Editing a minibinder against the N-terminal domain of HsdR

The target is the N-terminal domain of a type I restriction enzyme HsdR protein from Bacteroidota, and the sequence used may be one domain of a longer chain. Type I restriction enzymes cut foreign DNA, and HsdR is the subunit that does the cutting. All structures and outcomes here are computed, not measured, so whether any design really binds is unknown.

Target sequence: MQKLQLPEYSFRIRKRDAGDLIFDEFRHRWVALTPEEWVRQHFLKYLSDEKKCPPSLMAVEKKVEINELQQRFDLLVYDRSGNPLMVAEFKAPHISVTQAVFDQALRYNSVLRAPYFLISNGFNHFICRIDYLNRLTSYLREIPSFDDMVAWATPE

The site has three parts. A helix of the target offers Q99, F102, D103 and L106, with S96, V97 and T98 in the loop before it. Strands supply a greasy patch, including F126, C128 and I130. A neighboring strand, R135 to Y139, leads to the positively charged R141. A good partner must therefore cover hydrophobic surface and also satisfy polar groups and exposed backbone.

The binder is a 79-residue helical minibinder.

Starting design: SIQAKEARKFLSGENPSLGSVFAAFFVLDQFVSEEEFDKLSKILSKAFFGSEEERKKYQKEFIEVVKDNKEFMDYIKNN

The predicted pose of the binder on its target:
Amino acid sequence: MQKLQLPEYSFRIRKRDAGDLIFDEFRHRWVALTPEEWVRQHFLKYLSDEKKCPPSLMAVEKKVEINELQQRFDLLVYDRSGNPLMVAEFKAPHISVTQAVFDQALRYNSVLRAPYFLISNGFNHFICRIDYLNRLTSYLREIPSFDDMVAWATPE
Amino acid sequence: SIQAKEARKFLSGENPSLGSVFAAFFVLDQFVSEEEFDKLSKILSKAFFGSEEERKKYQKEFIEVVKDNKEFMDYIKNN
Repeated sequence: MQKLQLPEYSFRIRKRDAGDLIFDEFRHRWVALTPEEWVRQHFLKYLSDEKKCPPSLMAVEKKVEINELQQRFDLLVYDRSGNPLMVAEFKAPHISVTQAVFDQALRYNSVLRAPYFLISNGFNHFICRIDYLNRLTSYLREIPSFDDMVAWATPE
Repeated sequence: SIQAKEARKFLSGENPSLGSVFAAFFVLDQFVSEEEFDKLSKILSKAFFGSEEERKKYQKEFIEVVKDNKEFMDYIKNN
């Protein structure tokens, strides 16, 4: 698989004629190894290992009903109170992260209202935090740690 | 790359959507200084909640900051 702009991790991969599988340690099952799944699995490890997001608060491919429609988020990270903290969308490395991709993801988050928003294709990463009270958005060069995200999202 | 095409779309678009602003920002980070990034971030801090007319204003200001960044402009032109 393609090397990404993320730390290298060891994965359990099962080769098959019908297509390779990768073991998802967060969902505890074998899933199809696609270019998008490769990006997702790296980010799951990165967020848990480097940013200290608790795996139990990371909901992978979470389905949520928004305006009577089922919407699937690639990753939804919760704070320890069960509130949405970050929504993330992952794309295969060479798939266009177009205006339409951003527009769709932002529309879904407008209802969920997670303060952190991430889109990545494994080479370029977009991360922002949304201050819904003051109606301001901060654009970040790095993904903050879990504790930093929680501290910002739950001010005193 | 495809990201360069999205950035060109934002820079040339008459009515930028929020998504086009973010798509342009998606590739921009690797080409701008800390000072340029902070300036662009401040310009776009209200874009998420802004009207389409306000986004046109922010698009103009964004272009004024990046138009003289040769590395960025060459990247979006040649990719």

In the starting model, helix 2 of the binder (F22, F25, F26) and helix 3 (F37, F48, F49) bring aromatic rings to the site. Q3 and E6 on helix 1 lie near the loop at V97 and T98. This design is the first baseline. Each candidate edits the current baseline and replaces it only if predicted to be better.

The first candidate is G19W/A23M, on helix 2. The pair is predicted to be harmless, with no real gain, so the baseline stays. G19 gives a backbone hydrogen bond to target D103; W19 instead lies against V97, T98, Q99 and F102. M23 exchanges alanine's contact with F102 for one with F126, while I2 and E6 lose theirs. Perhaps the new hydrophobic contact roughly pays for what is lost.

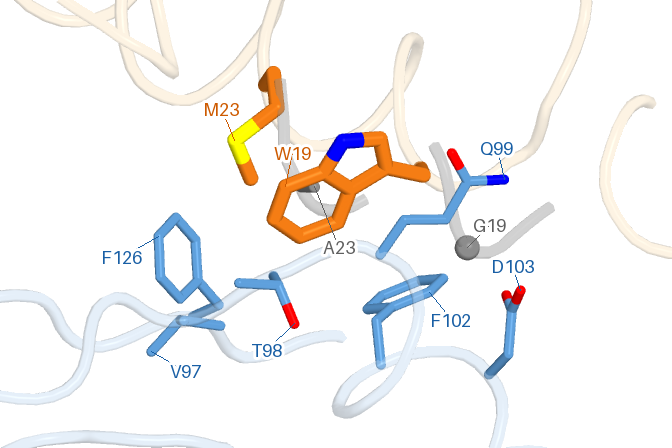
G19W/A23M, old side chains in gray and new ones in orange, with target residues V97, T98, Q99, F102, D103 and F126 in blue. Throughout, dashed lines are the polar contacts of just the one model drawn; the text follows the consensus of the predictions, so the two can differ.

Next comes L18I, at the start of helix 2. It is predicted to be strongly harmful, and the baseline is kept. L18 sits against target L106, while the isoleucine version gives no reliable placement at the site. Both side chains are hydrophobic and equal in size, so the likely difference is shape: isoleucine branches closer to the backbone.

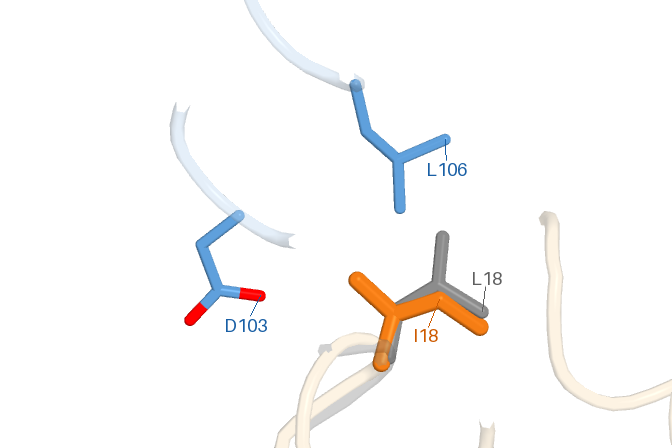
L18I beside target residues D103 and L106.

The candidate F26H/F37E changes an aromatic residue on each of helices 2 and 3. The prediction is strongly harmful, and the baseline does not move. F26 touches V97, F102, N124, H125 and F126, and F37 touches Y139 and R141. With both replaced, the model no longer settles on an interface. Losing two hydrophobic rings for polar groups probably matters, though the pair cannot say which loss is worse.

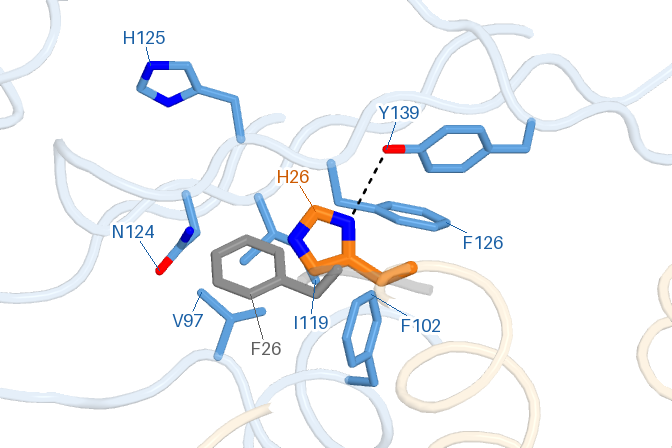
F26H, with target residues V97, F102, I119, N124, H125, F126 and Y139.

D29K/S41Q edits the end of helix 2 and the middle of helix 3. This candidate is predicted to be helpful and becomes the baseline. D29 has a salt bridge with target R141; K29 loses it but keeps the backbone hydrogen bond to R141. S41 only grazes Y139, whereas Q41 reaches S138 and Y139, and its side chain hydrogen-bonds to the backbone of Y139. The longer polar side chain may be the source of the gain, but the two edits were not separated.

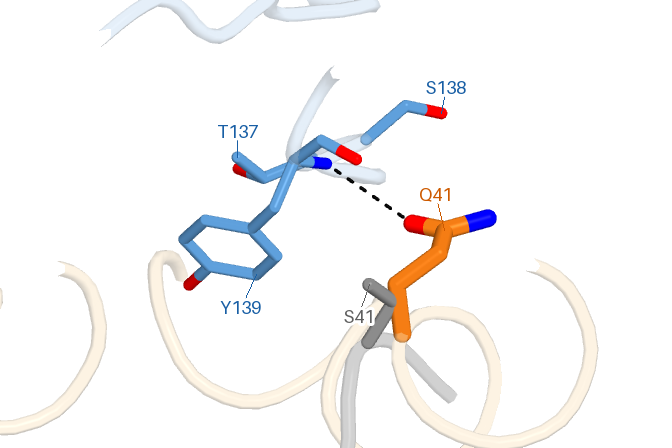
S41Q, with target residues T137, S138 and Y139.

Q3V/A23L pairs helix 1 with helix 2, and is predicted to be harmful, so the baseline holds. Q3 rests against target N124, and V3 hardly reaches it. L23 makes a fuller contact with F126 than alanine did. A plausible reading is that valine, shorter and nonpolar, is a poor neighbor for the polar N124.

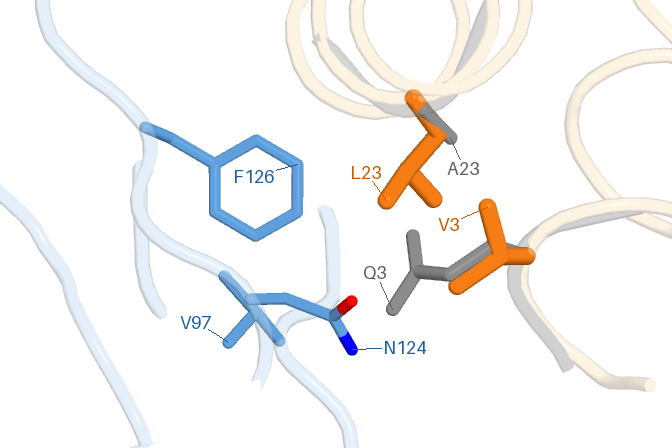
Q3V/A23L, with target residues V97, N124 and F126.

S45T adds a single methyl group on helix 3, and it is predicted to be strongly harmful. The baseline is unchanged. S45 shares a backbone-to-backbone hydrogen bond with target T137, and with threonine there the model finds no dependable pose. The extra bulk may crowd a place where the two chains run close together.

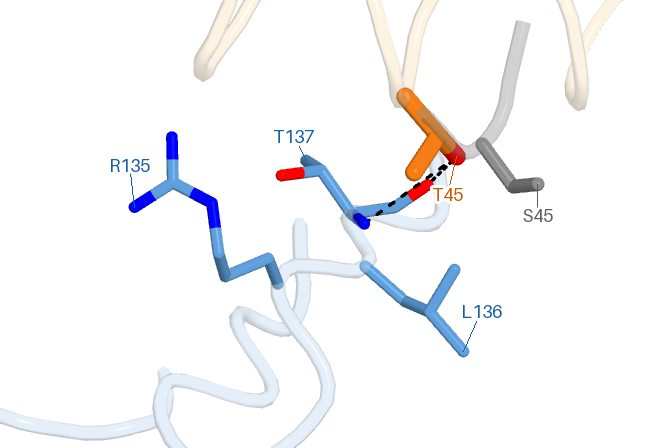
S45T, with target residues R135, L136 and T137.

Q3V is now tried alone. It is predicted to be strongly harmful, and the baseline remains. Again the contact between Q3 and target N124 is at stake, and this time no trustworthy interface is left. Valine cannot replace glutamine's polar side chain, which is the likely problem. The same edit looked less damaging beside A23L, a hint that L23 offsets part of the cost.

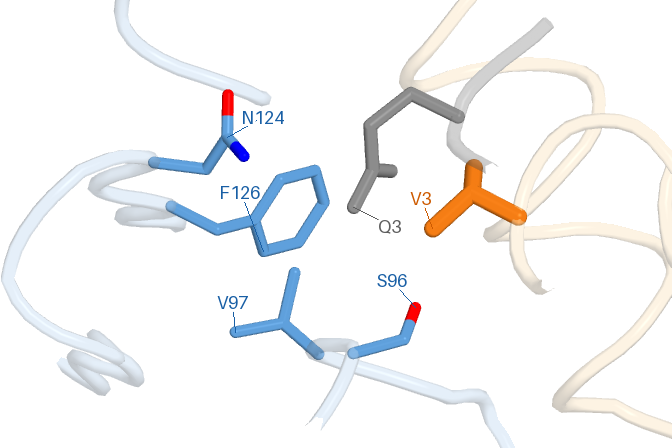
Q3V, with target residues S96, V97, N124 and F126.

E53K reverses a charge on helix 4. The prediction is strongly harmful, and the baseline stands. E53 has no lasting contact with the target, yet the lysine version loses its well-defined placement. The contacts do not explain this result.

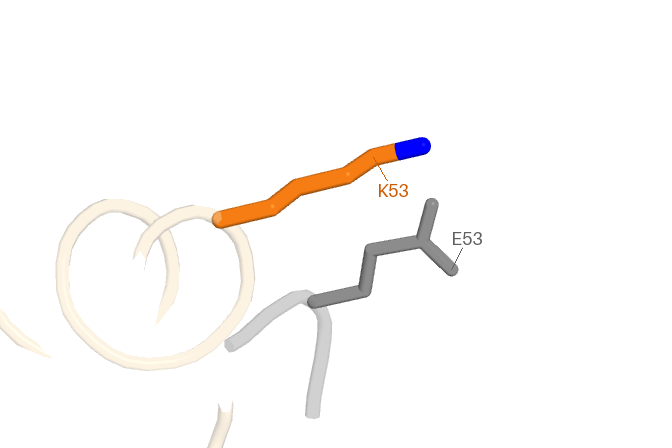
E53K on helix 4, with no target residue close enough to be drawn.

A24V enlarges a small residue on helix 2. It is predicted to be helpful and is carried forward as the new baseline. Neither A24 nor V24 holds a lasting contact with the target, so the interface offers no reason for the gain. Any benefit may come from within the binder itself, but that is not shown.

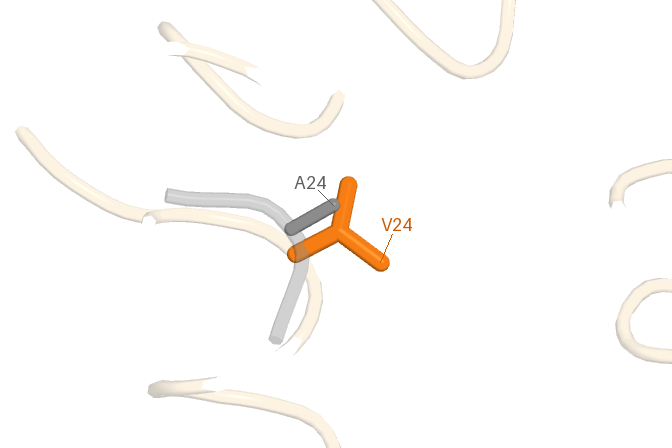
A24V on helix 2, with no target residue close enough to be drawn.

S45T returns, now on the baseline that carries V24. Once more it is predicted to be strongly harmful, and the baseline is retained. S45 still has its backbone-to-backbone hydrogen bond with target T137, and threonine again leaves the model without a clear answer. Crowding from the added methyl remains a reasonable guess, since V24 did not rescue the edit.

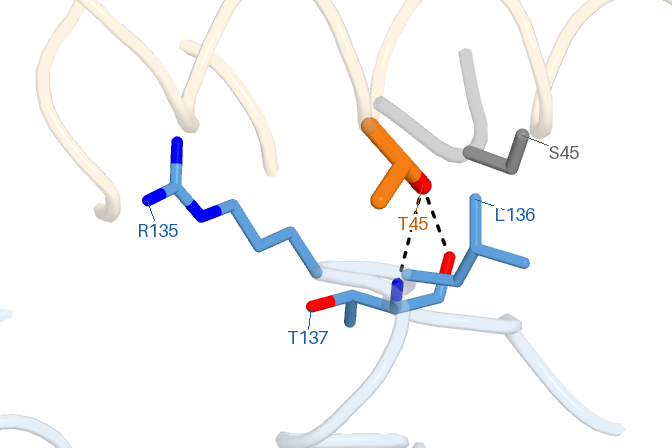
S45T on the newer baseline, with target residues R135, L136 and T137.

Q3N/V21L changes helix 1 and helix 2 together. It is predicted to be strongly harmful, so nothing is carried forward. Q3 touches N124 and F126 of the target, and N3 has no lasting contact. V21 lies on Y139, which L21 only skims. S17, L18 and F22 also lose contacts. Asparagine is polar like glutamine but shorter, so reach may be what fails at position 3; the share due to V21L is unknown.

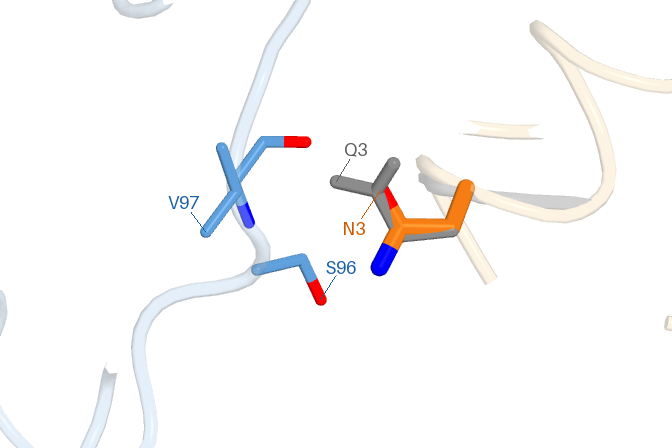
Q3N, the old binder laid onto the new pose, with target residues S96 and V97.

V21P/K29D, both on helix 2, is predicted to be harmless, and the baseline is not replaced. P21 gives up V21's contact with target Y139. D29 regains a salt bridge with R141 and keeps the backbone hydrogen bond there. E6 and S17 gain contacts around T98, Q99 and D103, while L18 loses F102, L106 and Y139. Opposite charges favor D29 beside R141, and that may help balance the losses.

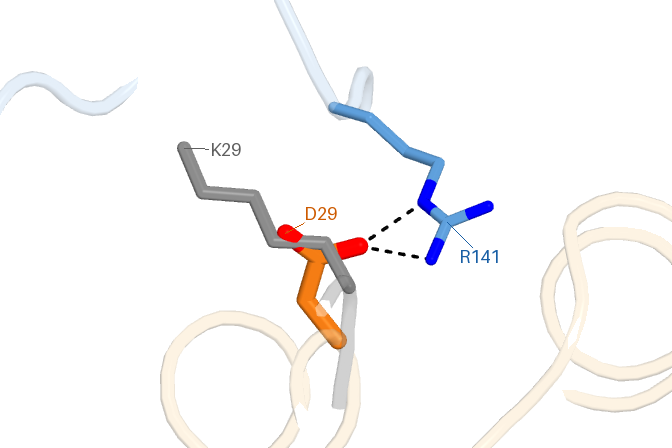
K29D, with target residue R141.

K29Y tests a large aromatic residue at the same position. It is predicted to be strongly harmful, and the baseline stays. Y29 still lies on target R141, but the backbone hydrogen bonds to R141 from positions 29, 32 and 33 all disappear, along with F26's contact with N124. The bulky ring may push this end of helix 2 out of place.

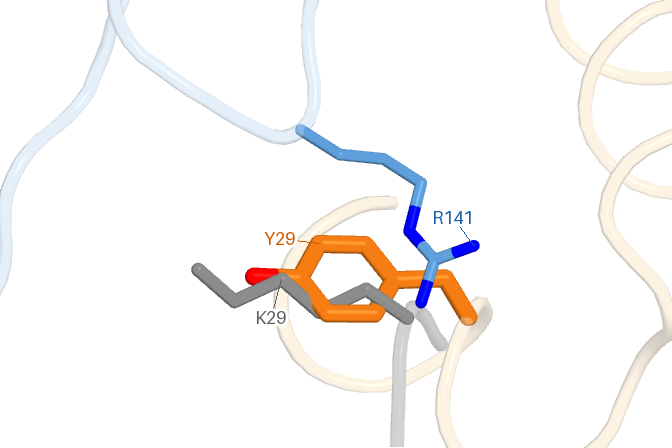
K29Y, with target residue R141.

F25H swaps one ring for another on helix 2. The prediction is strongly harmful, leaving the baseline as it was. F25 lies against target Y139; with histidine, no firm interface is modeled. Histidine is aromatic too, but smaller and more polar, so the loss of hydrophobic surface is the probable cause.

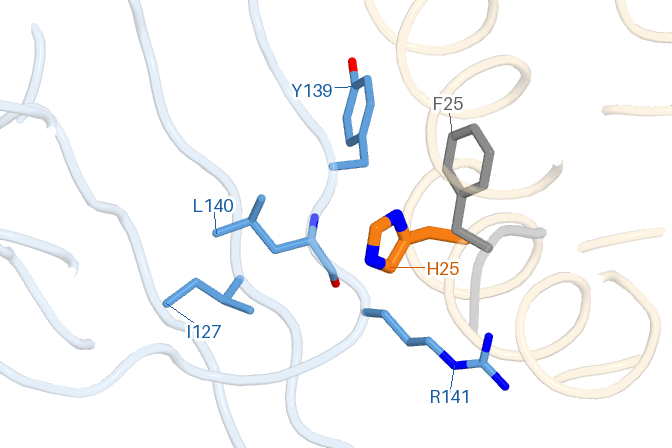
F25H, the variant laid onto the earlier design's pose, with target residues I127, Y139, L140 and R141.

N15D/A23L edits the loop before helix 2 and helix 2 itself. Predicted to be helpful, it becomes the baseline. Position 15 has no lasting target contact before or after. A23 only grazes F126, whereas L23 lies against T98, Q99 and F102. The binder shifts on the target: the side chains of Q3 and E6 now hydrogen-bond to the backbones of V97 and Q99, while S17 and L18 lose some contacts. Leucine's larger hydrophobic surface is a likely contributor, but N15D cannot be ruled out.

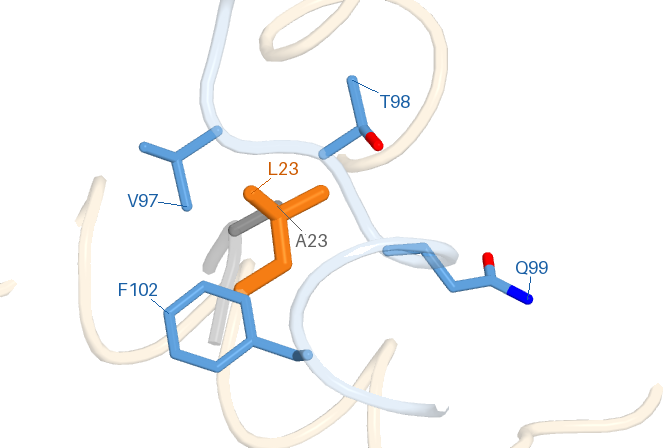
A23L, the old binder laid onto the new pose, with target residues V97, T98, Q99 and F102.

F25L/F37V trims two phenylalanines. It is predicted to be strongly harmful, and the baseline is kept. Both rings rest on target Y139. L25 hardly meets it, and V37 loses it, keeping only a faint contact with R141. F22 gains C128, which evidently does not compensate. The smaller side chains probably leave Y139 poorly covered, though the two losses are not separated.

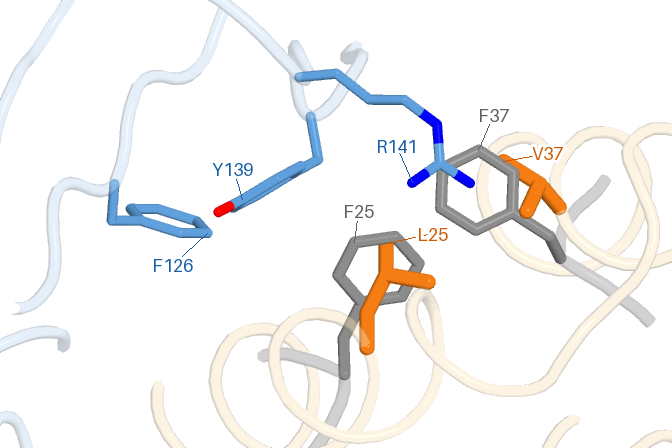
F25L/F37V, with target residues F126, Y139 and R141.

L44S/F48I edits helix 3, and it too is predicted to be strongly harmful; the baseline remains. F48 fills space between L106, I130 and T137 of the target, while L44 has only a light contact with T137. After the edits the model shows no convincing interface. The loss of hydrophobic bulk is the simplest explanation, with the blame still shared.

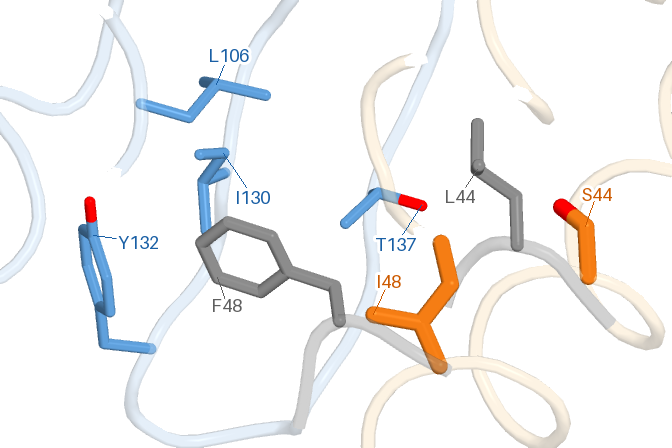
L44S/F48I, with target residues L106, I130, Y132 and T137.

K29L returns to the end of helix 2. It is predicted to be helpful and becomes the baseline. Both K29 and L29 lie on target Y139, but leucine offers that ring an uncharged, hydrophobic partner, which may suit it better. Nearby, F25 gains F126 and F26 gains V97.

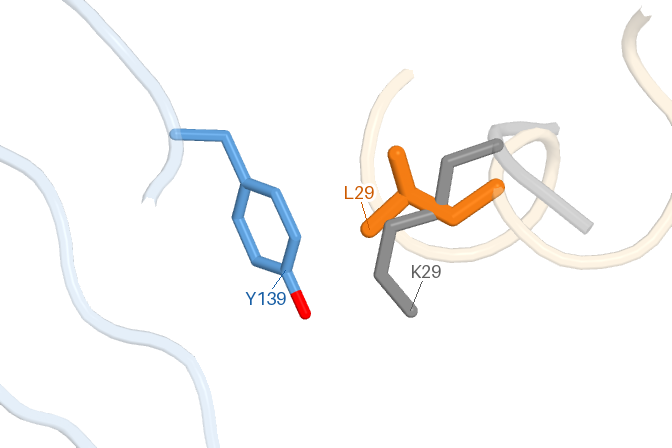
K29L, with target residue Y139.

This last baseline is the best design overall, and it is predicted to be far better than the starting one. It carries N15D, A23L, A24V, D29L and S41Q.

Final design: SIQAKEARKFLSGEDPSLGSVFLVFFVLLQFVSEEEFDKLQKILSKAFFGSEEERKKYQKEFIEVVKDNKEFMDYIKNN

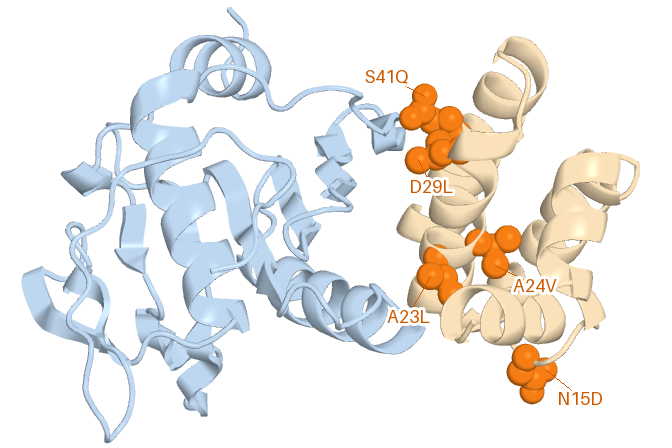
The whole final complex, target in pale blue and binder in pale orange, with the side chains that differ from the start as orange spheres.

What does this target want from a binder? The predictions favor large hydrophobic side chains over its greasy patch: F22, F26 and F48 around F102, L106, F126 and I130, and F25 and F37 over Y139. F25H fails alone; the evidence at 26, 37 and 48 comes from paired edits, and F22 was never changed. L18 should stay leucine, since even isoleucine is predicted to fail. Leucine at 23 looks useful beside F102, though it succeeded only alongside N15D.

Polar positions need the right length as well as the right chemistry. Q3 is best left alone: valine fails by itself, and asparagine fails in a pair. Q41 appears to suit the backbone of Y139, with the doubt that it arrived with D29K. S45 should stay small, as threonine fails on two baselines. Position 29 accepts aspartate or lysine in pairs, favors leucine, and rejects tyrosine, so bulk seems a greater danger there than charge.

The predictions advise against shrinking the rings that face Y139, putting polar groups in the hydrophobic patch, or adding bulk where the chains run close. They also advise caution away from the interface: E53K is harmful and A24V helpful, and the contacts explain neither.